User: The target is a nucleotidyltransferase domain-containing protein from Methanofollis.

Target sequence: MSAVEEAIERLRTVEGFKKVRFVILYGSVARGDAREGSDIDLCVFFDGSPAEASRFRFLALAELFSDRYDLQIFQQLPLYVRVECLRGRVLYCPDERFLYDVAVETIREFDAFKHRLYDYIGERAMP

Starting minibinder: MLEEKLETLEEIYEFFEEFYEDWYEKLKEKGTKKQLKIFLETMKEIFEDFEEFIEEFKKELEKQ

Predicted structure:
């Protein structure tokens, strides 16, 4: 069983996992750019309050019990990171329609705010 | 540098091309008609904006 598959099995035992809507592997491991010692970056969509999501994250990291894992709550990530997560490998998703709604909503949100990103890039590109 | 920023913008554009290809196939196969329509309209706007932004940077580089 791979470290990724083991992580999902362990996460299933964590209090609050019933409220997890999906888990996505993203970052360097998902892209195939991983080096020795690279973190396994997990993104979790948690269907609860921000406080409940933060508690789940804490308990999940304690259960995984390794500094190899980084786990972030999808709703708490910056918008551009959320878009990046959606290109990752879906590890757990009992309701694909929900995931598709989130993906469409996330890209719509990016489109609505993309001018702020363009302004930031343009500022850094201009002396 | 302008050259490095243009390379970054082109990499971001390529990311969105891959995002589009991946999610178009998922939405076409298992998505609703509404999800697919919104996705296609949204991605069109994103690509058009990036294409214009990249062209503006290319013109700036050509002035040098």
């Amino acid at each position: 069983m791979s470290a990724v598959e083991e992580a999902i099995e362990r996460l299933r035992t964590v209090e609050g996992f019933k409220k997890v809507r999906f888990v996505i592997l993203y970052g360097s491991v998902a892209r195939g750019d991983a080096r020795e010692g690279s973190d396994i970056d997990l993104c979790v969509f948690f269907d609860g309050s921000p406080a409940e999501a933060s508690r789940f994250r804490f308990l999940a990291l304690a259960e995984l019990f390794s500094d190899r894992y980084d786990l972030q709550i999808f709703q708490q990530l910056p918008l551009y990171v959320r878009v990046e997560c959606l290109r990752g490998r879906v590890l757990y998703c009992p309701d694909e329609r929900f995931l598709y709604d989130v993906a469409v909503e996330t890209i719509r949100e990016f489109d609505a705010f993309k001018h702020r990103l363009y302004d930031y890039i343009g500022e850094r590109a201009m002396p | 540098m302008l050259e490095e920023k243009l390379e970054t913008l082109e990499e971001i554009y390529e990311f969105f091309e891959e995002f589009y290809e991946d999610w178009y196939e998922k939405l076409k196969e298992k998505g609703t008609k509404k999800q697919l329509k919104i996705f296609l309209e949204t991605m069109k706007e994103i690509f058009e904006d990036f294409e214009e932004f990249i062209e503006e940077f290319k013109k700036e580089l050509e002035k040098q």

All structures and binding effects here are model predictions, so experiments might show something different. What does mutating the binder's Leu27 to Ile do?

Expert: It is predicted to be neutral, so the starting design remains the running best. Leu27, in the first helix, rests against the target's Tyr100 and Val104, which Ile only grazes. Binder Leu9 and Phe50 gain contacts elsewhere, perhaps compensating.

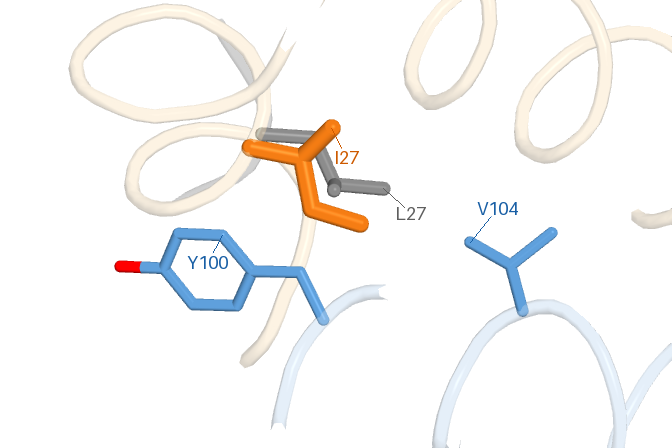
Leu27 to Ile beside Tyr100 and Val104, with the old side chain gray, the new one orange and target residues blue. Here and below, any dashes link polar atoms that lie close in one sampled model; the discussion ignores those that don't recur across predictions.

User: What about Lys5 to Ile with Asp49 to Glu?

Expert: The modelled interface deteriorates, and neither is kept. Ile5 keeps the target's Ala125 but leaves Arg124, while Glu49, in the second helix, preserves the salt bridge to target Lys114. Both changes remove a like-charge pairing, yet binder Asp22 loses its salt bridge to target Arg87, which may outweigh that relief.

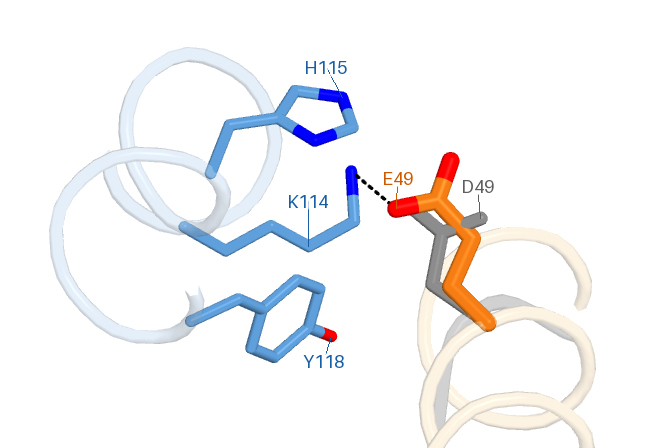
Asp49 to Glu near target Lys114, His115 and Tyr118.

User: And Phe15 to Val?

Expert: The modelled interaction is about as strong as before, so Phe stays. Its ring lies against the target's Val83, Glu84 and Arg87, whereas the smaller Val reaches only Glu84. New hydrophobic contacts from binder Ile12, Phe39 and Phe50 may offset this and other losses.

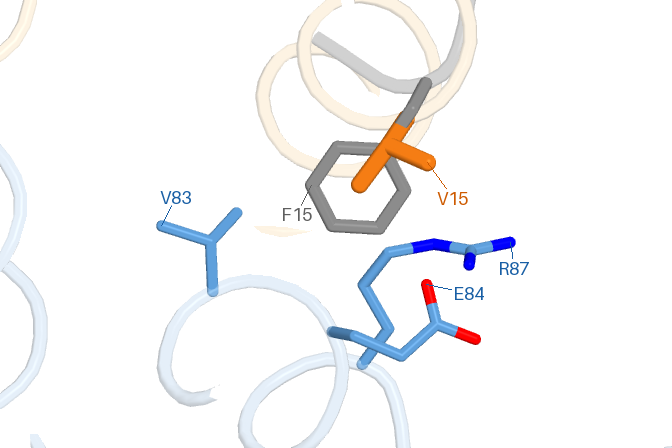
Phe15 to Val beside target Val83, Glu84 and Arg87.

User: How do Glu18 to Ala, Lys26 to Ser, Gln35 to Tyr and Glu45 to Asp fare together?

Expert: They are predicted to be strongly deleterious and are dropped. The binder can no longer be placed reliably. In the running best, Glu18 pairs with target Arg87, Lys26 leans on Tyr100, Gln35 hydrogen-bonds to Asp101 and Glu45 sits near Asp111. Disturbing several polar contacts at once may be too much, but no single mutation can be blamed.

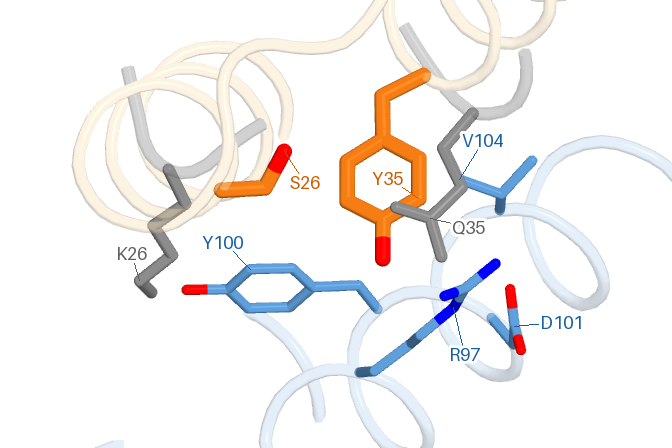
Gln35 to Tyr and Lys26 to Ser, overlaid on the earlier pose near target Arg97, Tyr100, Asp101 and Val104.

User: What happens with Leu27 to Asn?

Expert: The modelled interface deteriorates sharply, leaving no dependable binding arrangement, and Leu stays. Since Ile is tolerated, the likely problem is polarity: an amide is a poor partner for the target's Tyr100 ring and Val104. Asn also favors helices less than Leu does.

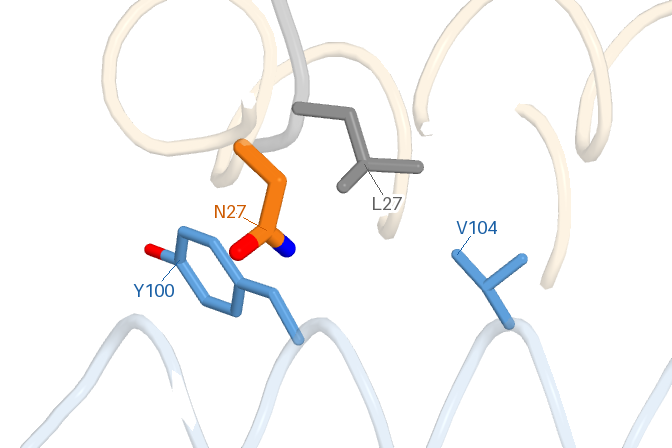
Leu27 to Asn, overlaid on the earlier pose beside target Tyr100 and Val104.

User: What about Lys26 to Gln with Phe53 to Gln?

Expert: The modelled interaction gets stronger, making this the running best. Gln26 lies against target Tyr100 as Lys did, but without the charge. Gln53 keeps the target's Tyr118 and gives up Ile121, so an aromatic ring seems dispensable there. The contacts alone don't explain the gain.

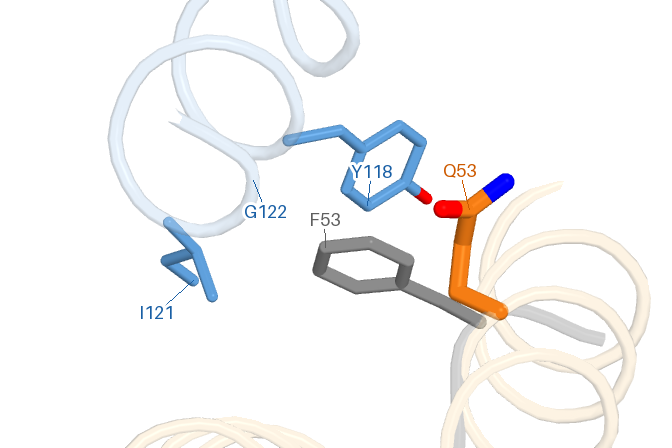
Phe53 to Gln near target Tyr118, Ile121 and Gly122.

User: And Phe16 to Met, Thr32 to Asp, Gln35 to Lys and Met43 to Thr?

Expert: This set is predicted to be highly deleterious and is discarded, with no trustworthy pose emerging. Phe16 and Met43 cover the target's hydrophobic Val83, Ile107 and Phe110, loop residue Thr32 touches Arg97, and Gln35 bonds to Asp101. The new charges look complementary to those last two, so thinner hydrophobic packing is a plausible, though unisolated, cause.

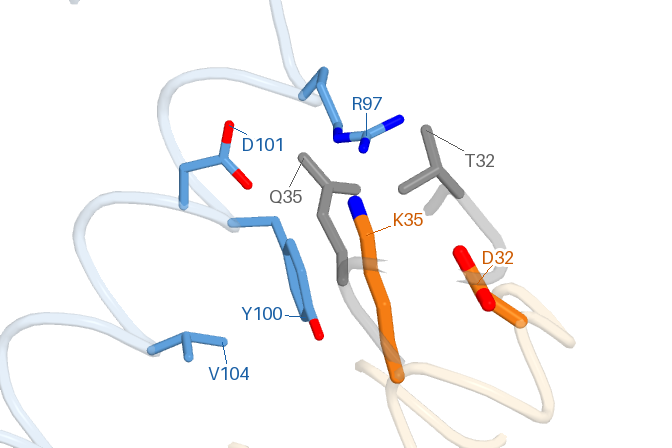
Gln35 to Lys and Thr32 to Asp near target Arg97, Tyr100, Asp101 and Val104.

User: What does Leu27 to Ile do in the current running best?

Expert: Here the modelled interface improves, and Ile27 is carried forward. It keeps target Tyr100 and lets go of Val104, while binder Lys30 now settles against target Glu96. The same mutation is neutral in the starting design, so its value may depend on having Gln26 next door or Gln53 farther away.

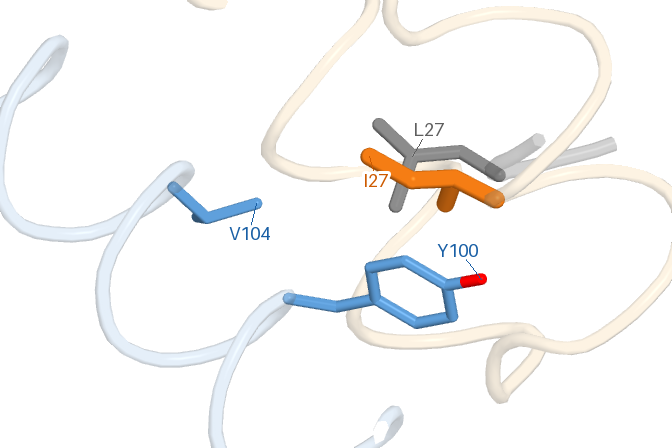
Leu27 to Ile beside target Tyr100 and Val104.

User: How about Phe15 to His with Asp22 to Trp?

Expert: The modelled interaction gets much weaker, and both are rejected. His15 hydrogen-bonds to the target's Tyr80 but abandons Val83 and Glu84. Trp22 finds no lasting partner in place of the salt bridge to target Arg87. One new hydrogen bond apparently cannot repay the lost packing and charge pairing.

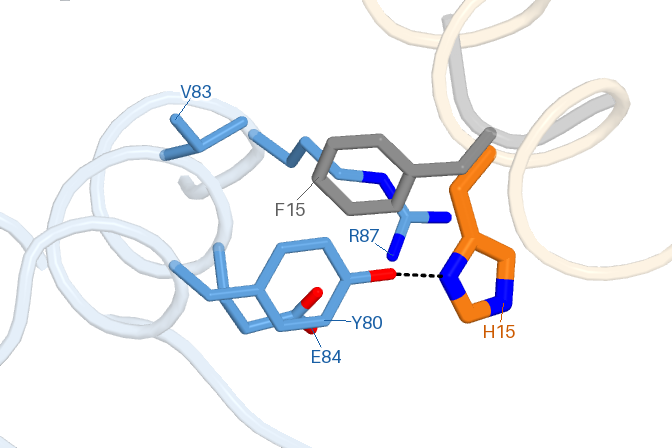
Phe15 to His among target Tyr80, Val83, Glu84 and Arg87.

User: What about Met1 to Ile, Leu9 to Gln, Ile38 to Pro and Phe39 to Tyr?

Expert: Predicted binding suffers badly, with the binder's placement uncertain, so none is kept. Met1 has no stable contact and Leu9 only slight ones, but Ile38 rests on the target's Val104 and Arg108, and Phe39 on Ile107. Proline is a natural suspect because it disrupts helical hydrogen bonding, though the other mutations may contribute.

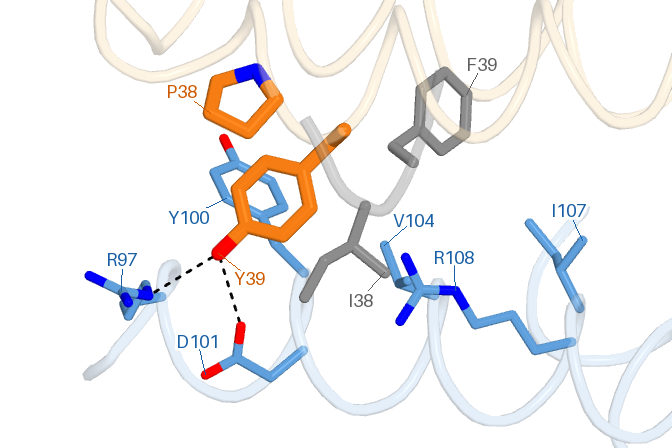
Phe39 to Tyr and Ile38 to Pro near target Val104, Ile107 and Arg108.

User: And Leu9 to Arg alone?

Expert: It is predicted to be strongly deleterious, yielding no reliable complex, and Leu stays. Leu9 only brushes the target's Tyr118 and Ile121, so lost contacts hardly explain this. A long, charged side chain may fit poorly beside that hydrophobic surface or disturb the binder's own packing.

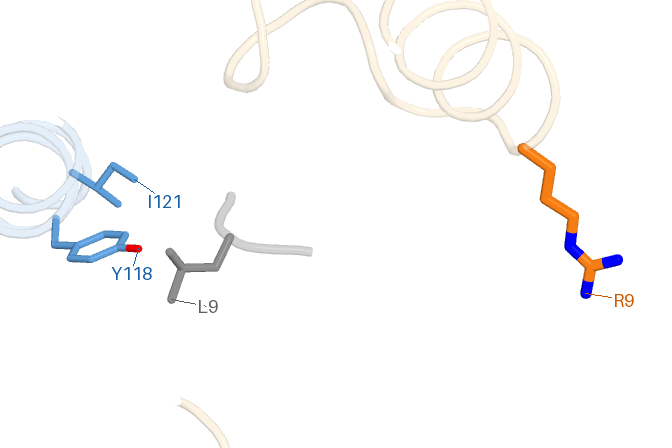
Leu9 to Arg, overlaid on the earlier pose near target Tyr118 and Ile121.

User: What comes of Met1 to Leu, Glu45 to Tyr, Ile46 to Lys and Asp49 to Lys?

Expert: The modelled interface deteriorates severely, the pose becomes unreliable, and the running best stands. Met1 and Glu45 contribute little contact, but Ile46 lies against the target's Phe110 and Asp111, and Asp49 pairs with Lys114. The lysines could put charge on a hydrophobic spot and turn an attraction into repulsion.

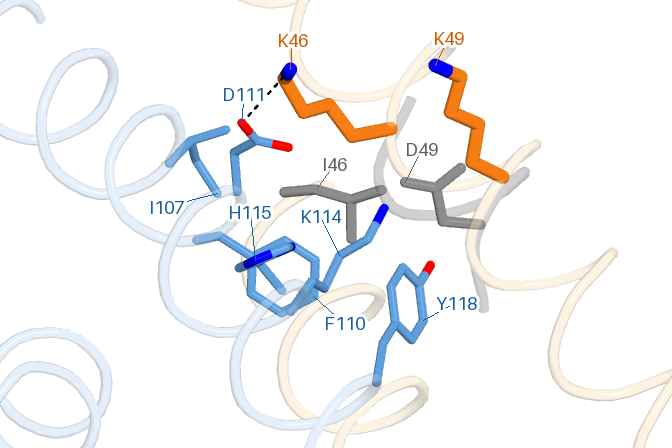
Ile46 to Lys and Asp49 to Lys near target Phe110, Asp111, Lys114 and Tyr118.

User: What about Glu4 to Trp with Ile46 to Glu?

Expert: Again the modelled interaction gets far weaker, with no convincing pose, and neither is retained. Glu4 has no regular target partner, making position 46 the likelier cause. Glu there would place a negative charge beside target Phe110 and the like-charged Asp111. Both charges at 46 accompany large setbacks, though neither appears alone.

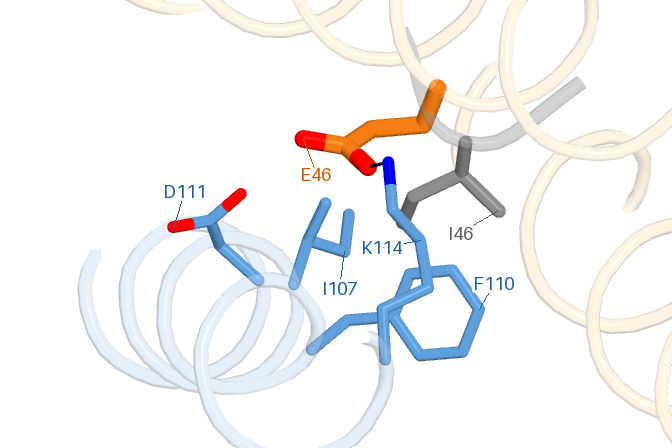
Ile46 to Glu among target Ile107, Phe110, Asp111 and Lys114.

User: And Glu4 to Gln with Phe19 to Tyr?

Expert: The pair is predicted to be deleterious and is set aside. Position 4 stays off the interface. Tyr19 preserves Phe's contacts with the target's Val83, Leu86, Arg87 and Ile107 and adds a hydrogen bond to the Ala103 backbone. Burying a hydroxyl in this largely hydrophobic pocket may cost more than that bond returns.

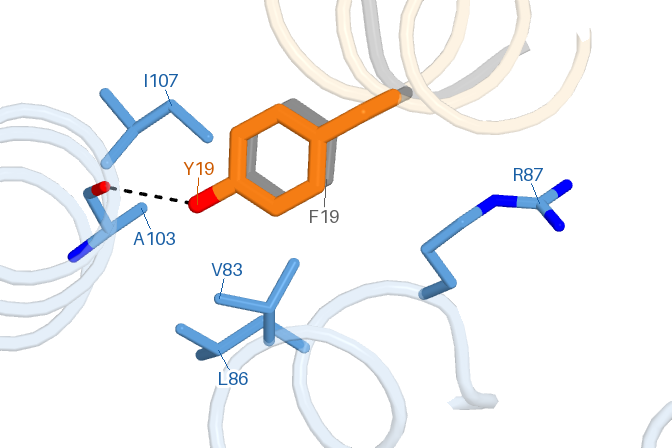
Phe19 to Tyr among target Val83, Leu86, Arg87, Ala103 and Ile107.

User: What does Lys30 to Arg do?

Expert: It is predicted to be neutral, so Lys stays. Both residues form a salt bridge with the target's Glu96, make a backbone hydrogen bond with Arg97 and touch Tyr100. Arg adds a hydrogen bond to Tyr100 without evident benefit, suggesting that either long, positive side chain serves.

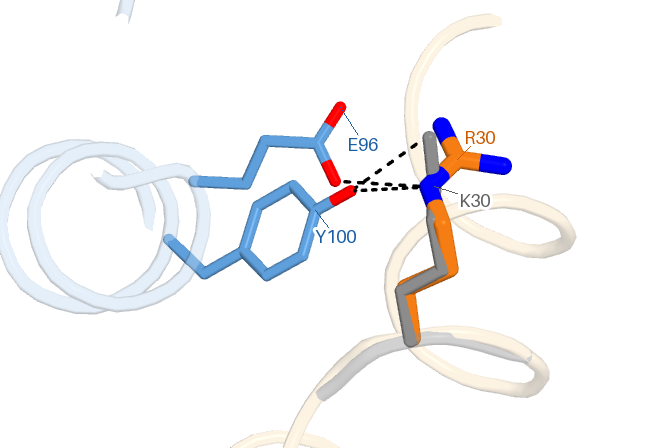
Lys30 to Arg beside target Glu96 and Tyr100.

User: What if Gln26 goes back to Lys?

Expert: The modelled interaction gets weaker, so Gln is retained. Either residue touches target Tyr100, but with Lys26, binder Lys30 loses its close packing against target Glu96. Two lysines one helical turn apart may repel each other. This supports a role for Gln26 in the earlier paired gain.

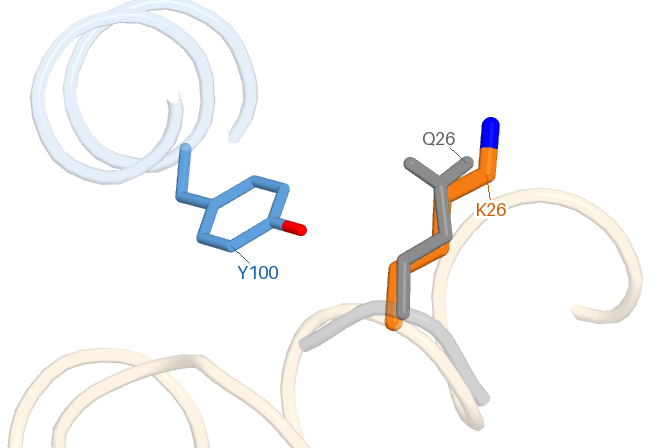
Gln26 to Lys beside target Tyr100.

User: How about Asp22 to Thr with Phe50 to Tyr?

Expert: The modelled interface deteriorates markedly, and both are dropped. Thr22 forfeits the salt bridge to target Arg87 and only skims Leu86. Tyr50 loses the target's Phe110 and hardly reaches Tyr118, while binder Phe16 and Phe19 slip off target Val83. The lost charge or the added hydroxyl could each be shifting the hydrophobic center.

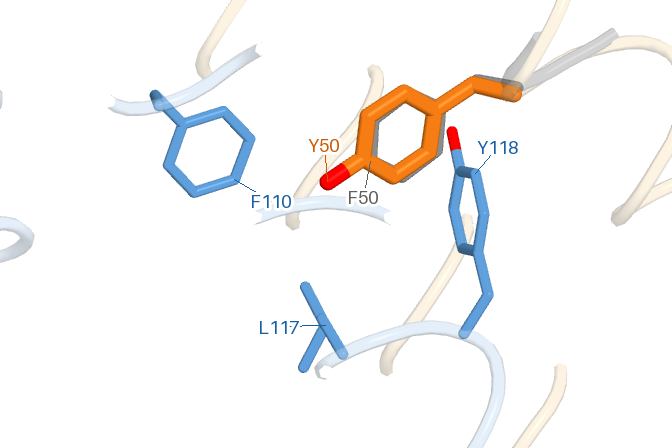
Phe50 to Tyr near target Phe110, Leu117 and Tyr118.

User: What about Lys5 to Gln, Glu18 to Gly, Lys30 to Arg and Glu56 to Lys?

Expert: Together they are predicted to be beneficial, and all four join the running best. Lys5 simply touches the target's Ile121 and Gly122, whereas Gln5 hydrogen-bonds to both backbones and reaches Ala125. Gly18 surrenders a salt bridge to target Arg87, though binder Phe15 gains a backbone hydrogen bond with that residue. Arg30 again bonds to target Tyr100, and position 56 remains off the interface. Since Arg30 alone is neutral, Gln5 is an appealing explanation, but it is not isolated.

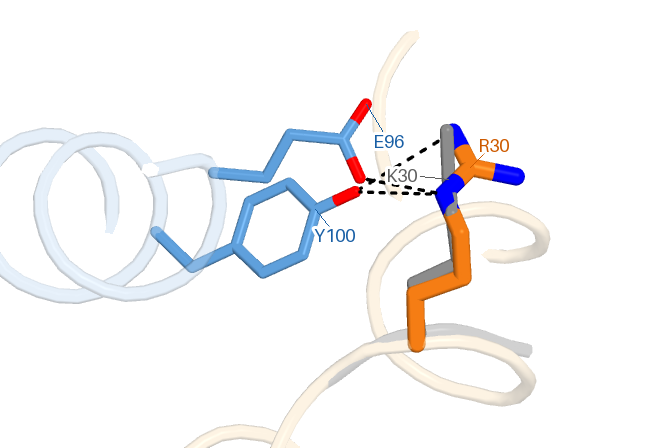
Lys30 to Arg beside target Glu96 and Tyr100.

User: And Thr42 to Trp with Gln53 to Ile?

Expert: The modelled interaction gets much weaker, so neither is adopted. Thr42 fits against the target's Ile107, Arg108 and Asp111, while Trp loses Ile107. Nearby, binder Gln35, Ile38 and Phe39 each lose a contact, as though the bulky ring pries the second helix away. Ile53 touches target Tyr118 just as Gln does, making it the less obvious cause.

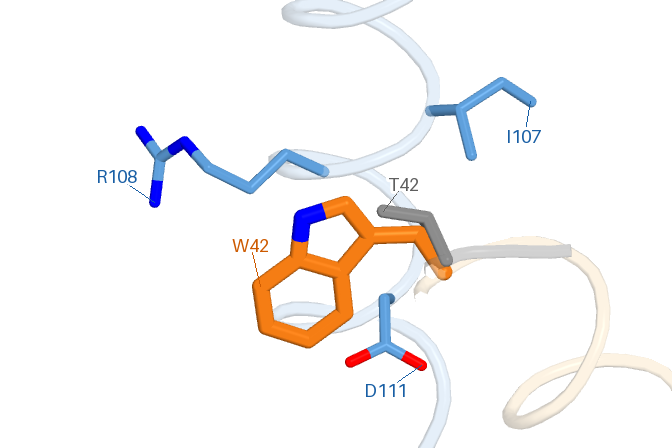
Thr42 to Trp beside target Ile107, Arg108 and Asp111.

User: Which design is best overall, and what does this target want from a binder?

Expert: The best carries Lys5 to Gln, Glu18 to Gly, Lys26 to Gln, Leu27 to Ile, Lys30 to Arg, Phe53 to Gln and Glu56 to Lys. Its modelled interface is far better than the starting one and is predicted with confidence.

Final sequence: MLEEQLETLEEIYEFFEGFYEDWYEQIKERGTKKQLKIFLETMKEIFEDFEEQIEKFKKELEKQ

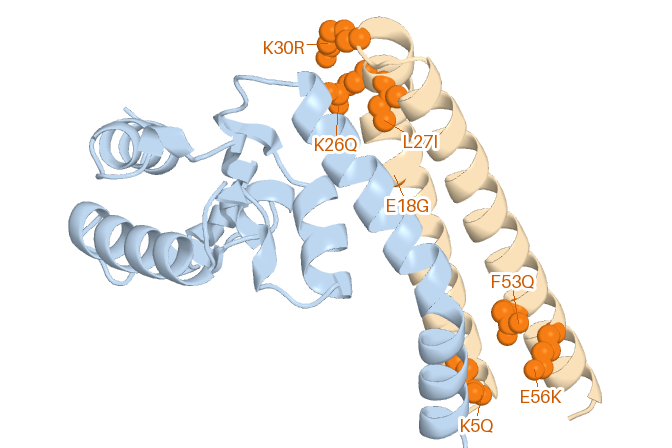
The whole final complex, with the target pale blue, the binder pale orange and side chains that differ from the start as orange spheres.

The predictions favor two helices presenting a hydrophobic center. Binder Phe16, Phe19, Phe39, Met43, Ile46 and Phe50 cover the target's Val83, Leu86, Ile107, Phe110 and Tyr118. Binder Trp23, never varied, bonds to the target's Leu86 backbone and lies against Leu99, Tyr100 and Ala103. Binder positions 9 and 27 favor aliphatic side chains, while 15 tolerates Phe or Val.

Around the rim, the favored design offers matched polar partners: acidic binder residues at 22 and 49 for target Arg87 and Lys114, and Lys or Arg at 30 for target Glu96. Binder glutamines at 5, 26 and 35 bond to the target's Ile121 and Gly122 backbones, Tyr100 and Asp101, respectively.

The predictions most clearly disfavor Arg at binder position 9, Asn at 27 and, more moderately, Lys at 26. Evidence from combined mutations also argues against charge at 46, hydroxyls on the rings at 19 and 50, bulk at 42, proline at 38 and replacing Asp22 with an uncharged residue.